Q: What is the target?

A: It is a glycosyl hydrolase family 32 N-terminal domain-containing protein, paired here with an 84-residue minibinder. Nothing has been assayed; all structures and effects on binding are a model's predictions.

Q: The target sequence is: MESLKQFGILPLFDPGEGTTVIEPPGAGAGYWVGGCSANFGPEGGMVHLYYRTLKPISEGRGGLCSVVRSADGVNFEWQGEVLPPGDSWDSKLTRADTMAYVPPGFTVLYGGRSGIEETYEDRTGIVVSFDLKTFQKLTPHKPALQSVRATGSLRYSDIVVLDDSYVFYYECVRADGAHEIRMNHVPKNNCEHSGVRSARQASQ

The starting binder is: SKIQEADELDIKDALNFFKFYAKGYNKIMKKGDKKSAKLVMNRMKNTAANLRRKYGPKFRVEFKMEDGKLVVIVKYGKRKFILR

Here is the predicted structure of the unmutated complex.
């Protein structure tokens, strides 16, 4: 099968031989940079790296979402904050769940919440960028996606871009409060995606 | 009412969408990337069609070229918004 070469053995790496490229904001437990995702920019030749910065909970936890870029993959230049907290539903936490090239630009599906007590009950927003320098929340005043069941939680969304369709996978709360993984398959020639995401299927 | 407040928030989000995409269209066209610009325009047209179906005839979107740049005009009832 011609696709076997696309699924060949992935060589792994030795973590002991790695290079530090982003330092945490401080020393010790609770200081953190991570949750990273890397993409080439639209011009090519530049790696854009998304990550979160956290600090100990006693210091307010943090959660700054940053994008940096590099021509050599090792030395990074700050580009800016990508997911600033909003005024309502995403006022306490924002976190990129995926950052993917979805022509003609980049899409960030992100989790957001407004309460500390709702730790596992994020909703999902959407941010777009054409250049990985300027980012725009598409529905800054409300979640783009949420479950219609129980607490409304819908988070950790990811997207697979195929030739003629998009496939979305996401964590979603059930009526009984358990969380499951759901999938939606959306044809590209049926481009009615902006502003409405929950349960929309290709047959719609 | 809560329904009117929800409509107001949805319209505000639509304005943000069209403003950002109009700026994106103009930057992409300035670089000469007509294929990507066409995709941006198609997404704006599809979004406008979906919003027209949701809100009916009180919602309209017009796409104009002014001095070689795209301008998007959004009308909602008697209100008019010019986005560039």
């Amino acid at each position: 099968m011609e696709s076997l070469k696309q699924f060949g053995i992935l060589p792994l790496f030795d973590p002991g031989e790695g290079t530090t490229v982003i330092e945490p904001p401080g020393a010790g437990a609770g200081y953190w940079v991570g949750g990273c995702s890397a993409n080439f920019g639209p011009e090519g030749g530049m790696v854009h790296l998304y990550y979160r910065t956290l600090k100990p909970i006693s210091e307010g936890r943090g959660g700054l979402c940053s994008v940096v870029r590099s021509a050599d993959g090792v030395n990074f230049e700050w580009q800016g904050e990508v997911l600033p907290p909003g005024d309502s539903w995403d006022s306490k936490l924002t976190r990129a769940d995926t950052m993917a090239y979805v022509p003609p630009g980049f899409t960030v599906l992100y989790g957001g919440r407004s309460g500390i007590e709702e730790t596992y009950e994020d909703r999902t927003g959407i941010v777009v960028s054409f250049d990985l320098k300027t980012f725009q929340k598409l529905t800054p005043h409300k979640p783009a996606l949420q479950s219609v069941r129980a607490t409304g939680s819908l988070r950790y969304s990811d997207i697979v871009v195929l030739d003629d369709s998009y496939v979305f996978y996401y964590e979603c709360v059930r009526a009984d409060g358990a969380h499951e993984i759901r999938m939606n398959h959306v044809p590209k020639n049926n481009c009615e995606h902006s502003g409405v995401r929950s349960a929309r299927q290709a047959s719609q | 009412s809560k329904i009117q407040e929800a409509d107001e928030l949805d319209i505000k989000d639509a304005l943000n969408f069209f403003k950002f995409y109009a700026k994106g269209y103009n930057k992409i066209m300035k670089k000469g990337d007509k294929k990507s610009a066409k995709l941006v325009m198609n997404r704006m047209k599809n979004t406008a069609a979906n919003l027209r179906r949701k809100y009916g005839p009180k919602f309209r979107v017009e796409f104009k070229m002014e001095d070689g740049k795209l301008v998007v005009i959004v009308k909602y009832g008697k209100r008019k918004f010019i986005l560039r």

Where does the binder sit?

A: Mostly on target loops. Its first helix runs from the target's H141 and K142 to a hydrophobic patch around V128 and F130, and its second covers P103 and P104. Every residue named above 100 is the target's, and the rest are the binder's.

Q: Is there any binding benefit from N16E?

A: No benefit and no harm are predicted. In the first helix, asparagine and glutamate alike only graze the target's Q136 and P140, so the added charge seems to have little to act on. The starting binder remains the parent sequence, the best so far, on which each candidate is built.

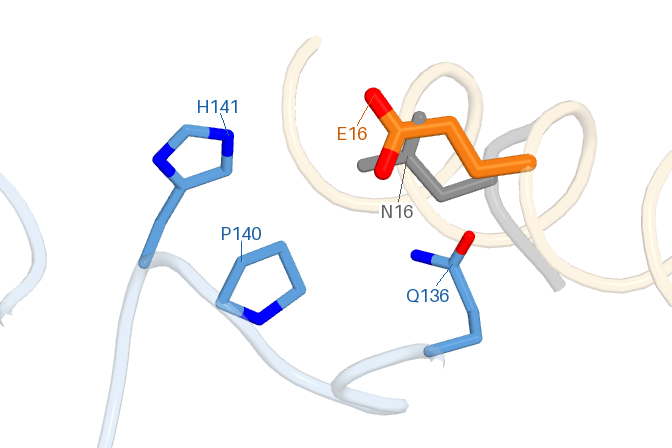
N16E near target Q136, P140 and H141, with the old side chain gray, the new one orange and target residues blue. Throughout, dashed lines are the polar contacts of just the one model drawn; some don't hold up in repeat predictions, and the text doesn't count them.

Q: Does D13I hurt or help binding?

A: It hurts badly in the prediction. The first helix's D13 rests against the target's T139, and with isoleucine the binder cannot be placed reliably. A branched hydrocarbon may suit this polar loop poorly, and the change is dropped.

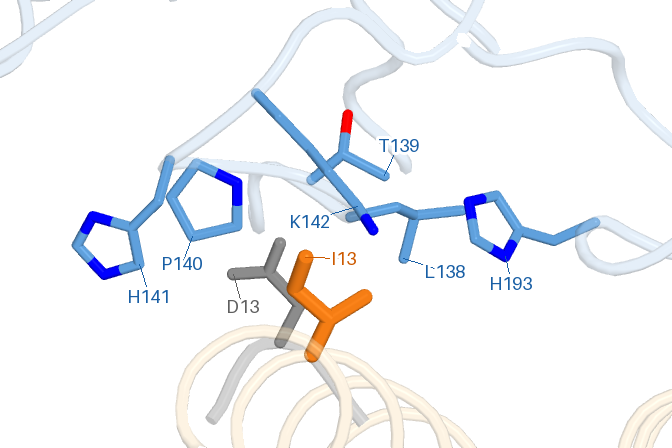
D13I beside the target loop from L138 to K142.

Q: Does R43F reduce affinity?

A: Yes, predicted affinity falls sharply. From the second helix, R43 hydrogen-bonds to the target's P103 backbone and Y166, and lies against P104. Phenylalanine cannot make those bonds, which may be why no dependable binding arrangement emerges. Arginine stays.

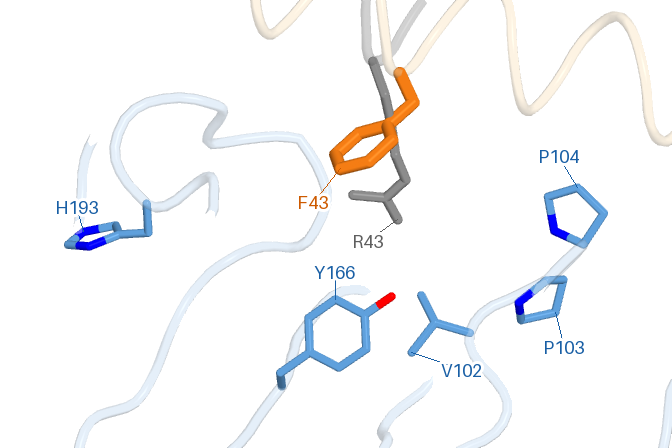
R43F with target V102, P103, P104 and Y166.

Q: Does the D13V candidate gain or lose affinity?

A: It loses predicted affinity. Valine keeps aspartate's contact with the target's T139 and adds L138, but the binder shifts and its F20 leaves the target's F135. Extra hydrophobic contact apparently cannot replace what aspartate offers, so D13 stays.

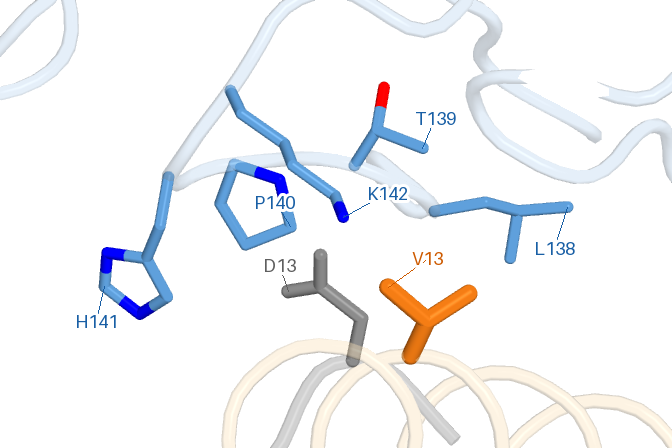
D13V alongside target L138, T139 and H141.

Q: True or false: K12E would favor binding.

A: False; modelled binding is essentially unaffected. The first helix's K12 leans on the target's H141, while glutamate only brushes it, suggesting that this contact contributes little. The parent sequence stands.

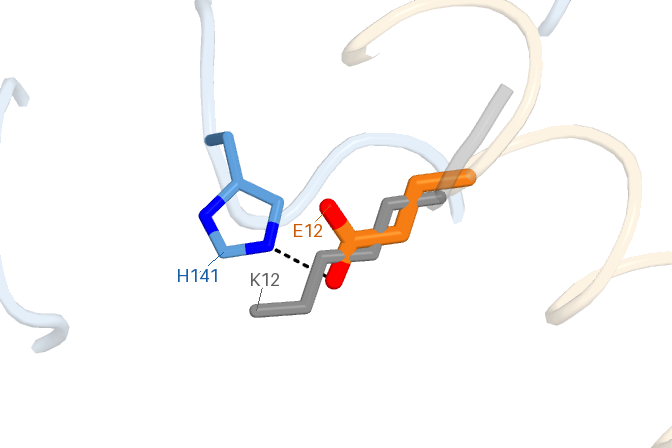
K12E next to target H141.

Q: Does N50K bring any benefit?

A: None is predicted, nor any harm. Neither side chain at this second-helix position holds a steady contact with the target. The binder shifts, so that D13 gains a hydrogen bond to the target's H141 and contact with P140, while I28 leaves F130. These effects may cancel, and the change is not kept.

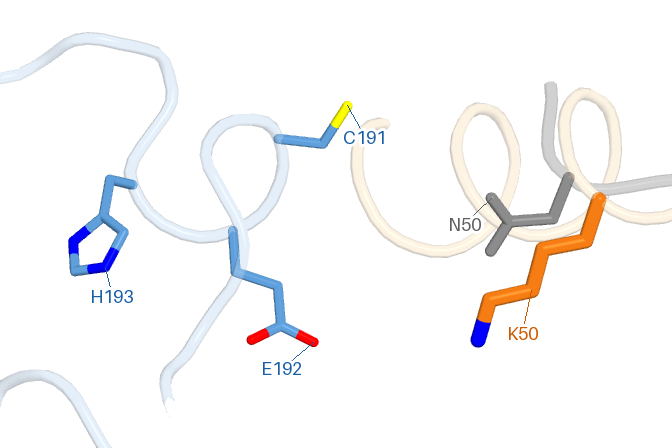
N50K with target C191, E192 and H193.

Q: Say whether I28F hurts or helps.

A: It helps, by prediction. The first helix's I28 touches the target's F130, whereas phenylalanine reaches both F130 and P104. Aromatic rings fit well against prolines and other rings, which plausibly outweighs losing the binder's V40 contact with P104 and its R43 bond to Y166. I28F joins the parent sequence.

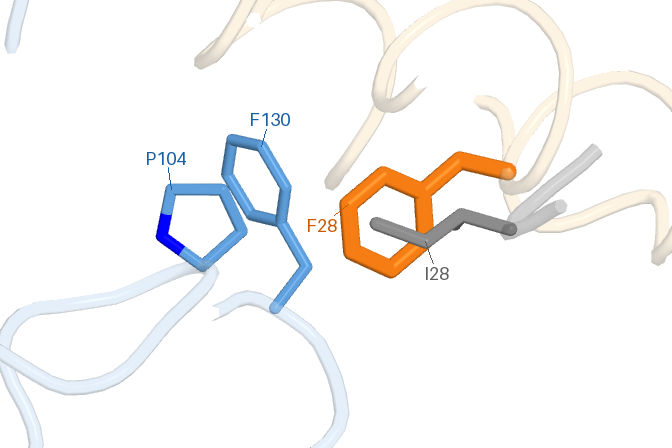
I28F beside target P104 and F130.

Q: Does F28H reduce affinity relative to that new parent sequence?

A: Yes, computed affinity decreases. Histidine hydrogen-bonds to the target's P104 backbone but gives up the packing against P104 and F130. The binder's V40 and R43 regain their lost contacts without rescuing it, so a hydrophobic ring seems more valuable here. F28 stays.

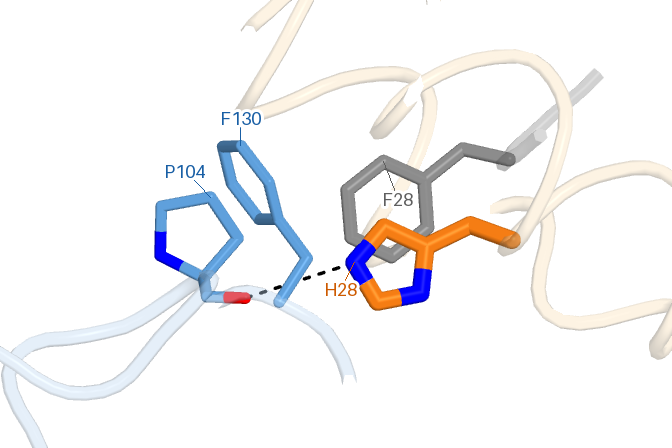
F28H beside target P104 and F130.

Q: Does the L9D candidate gain or lose affinity?

A: It gains predicted affinity. Early in the first helix, leucine touches the target's H141, while aspartate meets both H141 and K142. The binder shifts: D7 forms a salt bridge with K142, D10 settles against that lysine, and D13 bonds to the H141 backbone. D13 also leaves P140, and F20 leaves T134 and F135. Another acid near the positive lysine probably favors this arrangement, and L9D is carried forward with I28F.

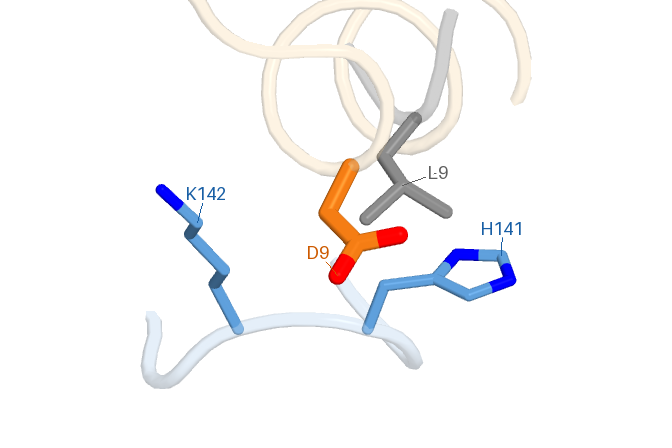
L9D with target H141 and K142.

Q: True or false: D13E would favor binding.

A: False; it is expected to disfavor binding. In the parent sequence, D13 touches the target's T139 and H141, and hydrogen-bonds to the H141 side chain and the backbone of H141 and K142. Glutamate retains only the T139 contact and the K142 bond. The binder shifts, N16 loses the bonds it has by now to Q136 and the K137 backbone, and D10 loses its packing against K142. Since the charge is unchanged, the extra length is the likely problem. Aspartate stays.

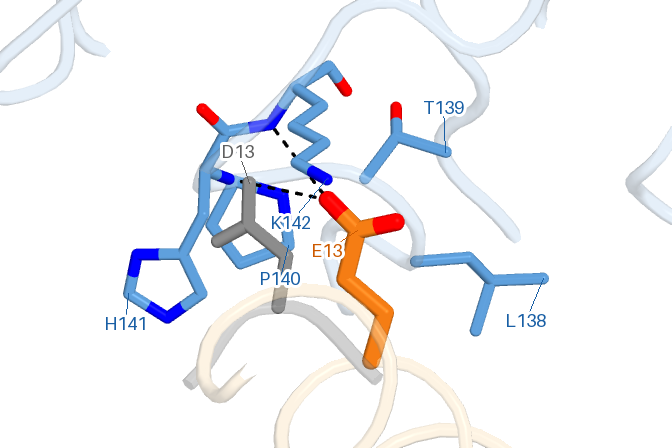
D13E against target T139, H141 and K142.

Q: Is there any binding benefit from F17T?

A: Yes, a predicted benefit. The first helix's F17 lies against the target's L138, whereas threonine hydrogen-bonds to that residue's backbone. The binder's R43 also gains a bond to the V102 backbone. Loops often leave backbone groups available, and a small hydroxyl-bearing side chain seems to suit this one. F17T enters the parent sequence.

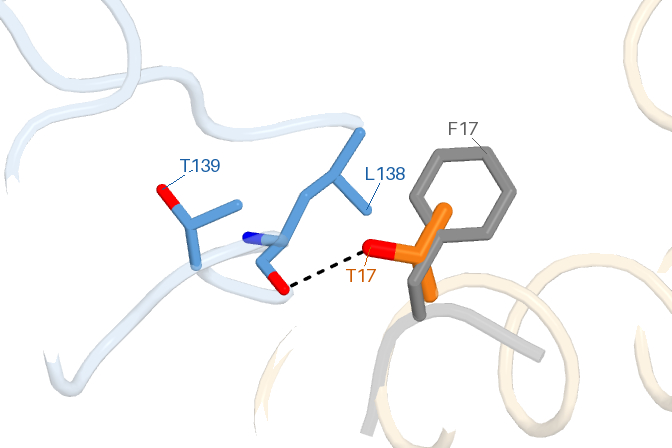
F17T near target L138 and T139.

Q: Does D13S hurt or help?

A: It is predicted to hurt greatly. Serine still touches the target's T139 but loses all of aspartate's bonds to H141 and K142. The binder moves, D10 loses its packing against K142, and F20 leaves L138. Being small and polar is apparently not enough without the carboxylate's reach and charge. The change is discarded.

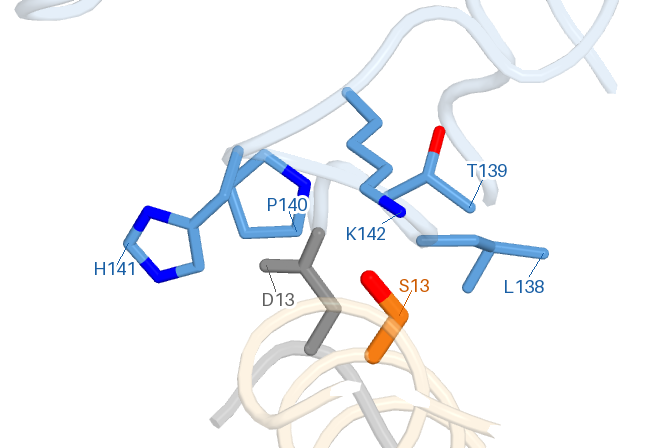
D13S beside target T139, H141 and K142.

Q: Does V61P reduce affinity?

A: No, modelled affinity seems steady. This position lies in the binder's first strand, where neither residue keeps contact with the target. Proline often disrupts strands, but no binding penalty shows here. The parent sequence keeps valine.

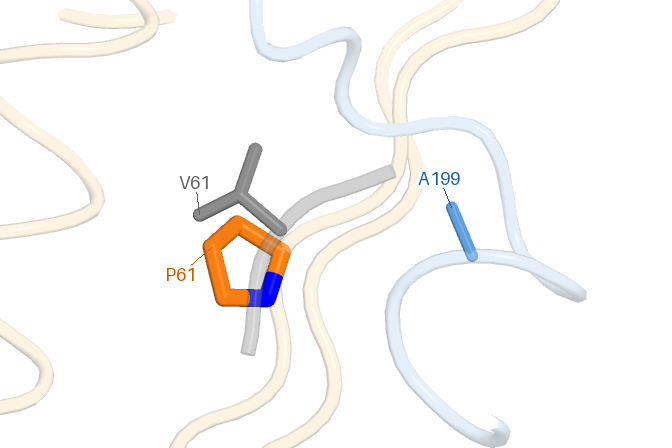
V61P shown with target A199.

Q: Does the D7E candidate gain or lose affinity?

A: It loses a great deal of predicted affinity. From a binder loop, D7 forms a salt bridge with the target's K142, while glutamate finds no lasting partner. The binder's K54 also ends up near K142, bringing like charges together, and F20 leaves L138. The bridge seems to depend on where the shorter side chain places its charge, and D7 stays.

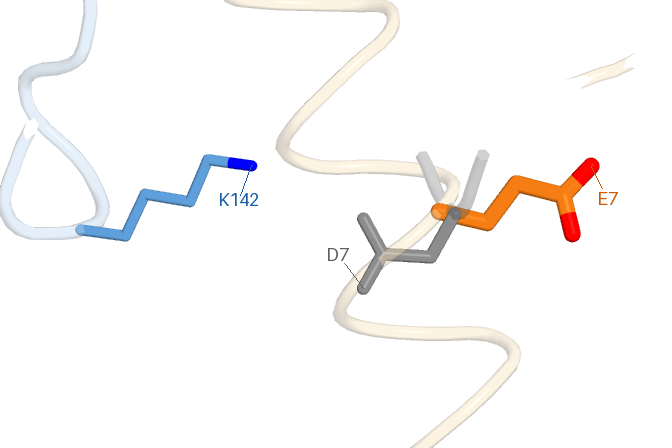
D7E with target K142.

Q: True or false: R53K would favor binding.

A: False; predicted binding is about the same. The second helix's R53 only skims the target's V196, and lysine makes no sustained contact, so there is probably little to lose. The change is not kept.

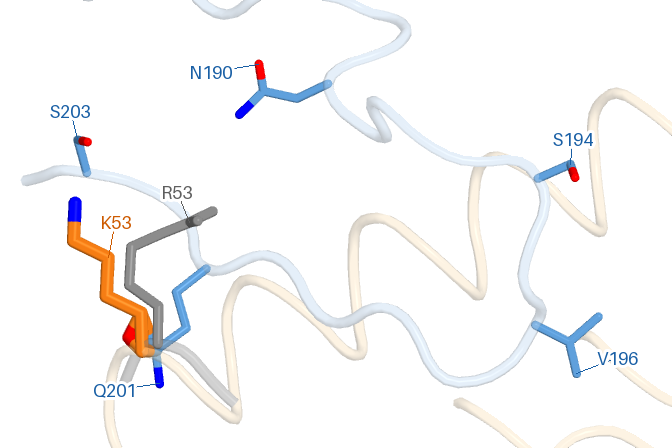
R53K with target N190, S194 and V196.

Q: Which candidate is best overall?

A: The one carrying L9D+F17T+I28F. It is predicted to bind far better than the starting binder, and its interface is modelled with confidence.

Its sequence is: SKIQEADEDDIKDALNTFKFYAKGYNKFMKKGDKKSAKLVMNRMKNTAANLRRKYGPKFRVEFKMEDGKLVVIVKYGKRKFILR

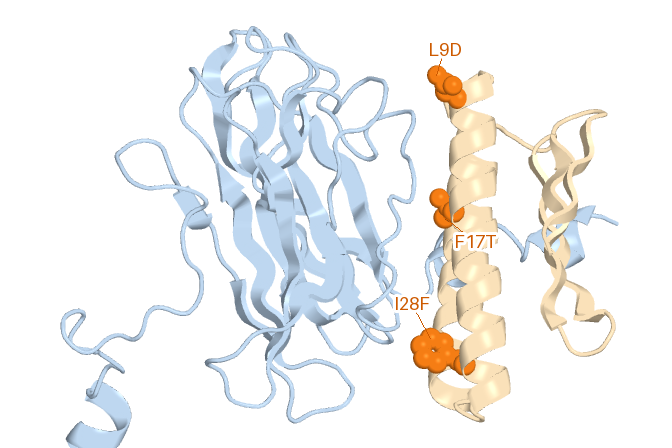
The whole final complex, with the target pale blue, the binder pale orange and the side chains of L9D+F17T+I28F as orange spheres.

Q: What does this target want from a binder?

A: The predictions favor short acidic side chains facing the target's H141 and K142. The binder's D7 and D10 form salt bridges with the lysine, D9 touches both residues, and D13 hydrogen-bonds to the loop. Further along, they favor polar groups that can meet the target's backbone around L138, as the binder's N16 and T17 do.

At the target's V128, F130, P103 and P104, they favor hydrophobic packing. Phenylalanine at binder position 28 does better than isoleucine or histidine. The binder's F20, Y21, L39 and V40 share that surface, though no change tests them. Beside it, R43 bonds to the backbone of V102 and P103, and the untested N46 to that of K188, N190 and C191.

The predictions argue against lengthening D7 or D13 to glutamate, replacing D13 with isoleucine, valine or serine, and trading R43 for phenylalanine. They are indifferent to the changes tried at binder positions 12, 50, 53 and 61, and to N16E, although that comparison comes before N16 forms its hydrogen bonds.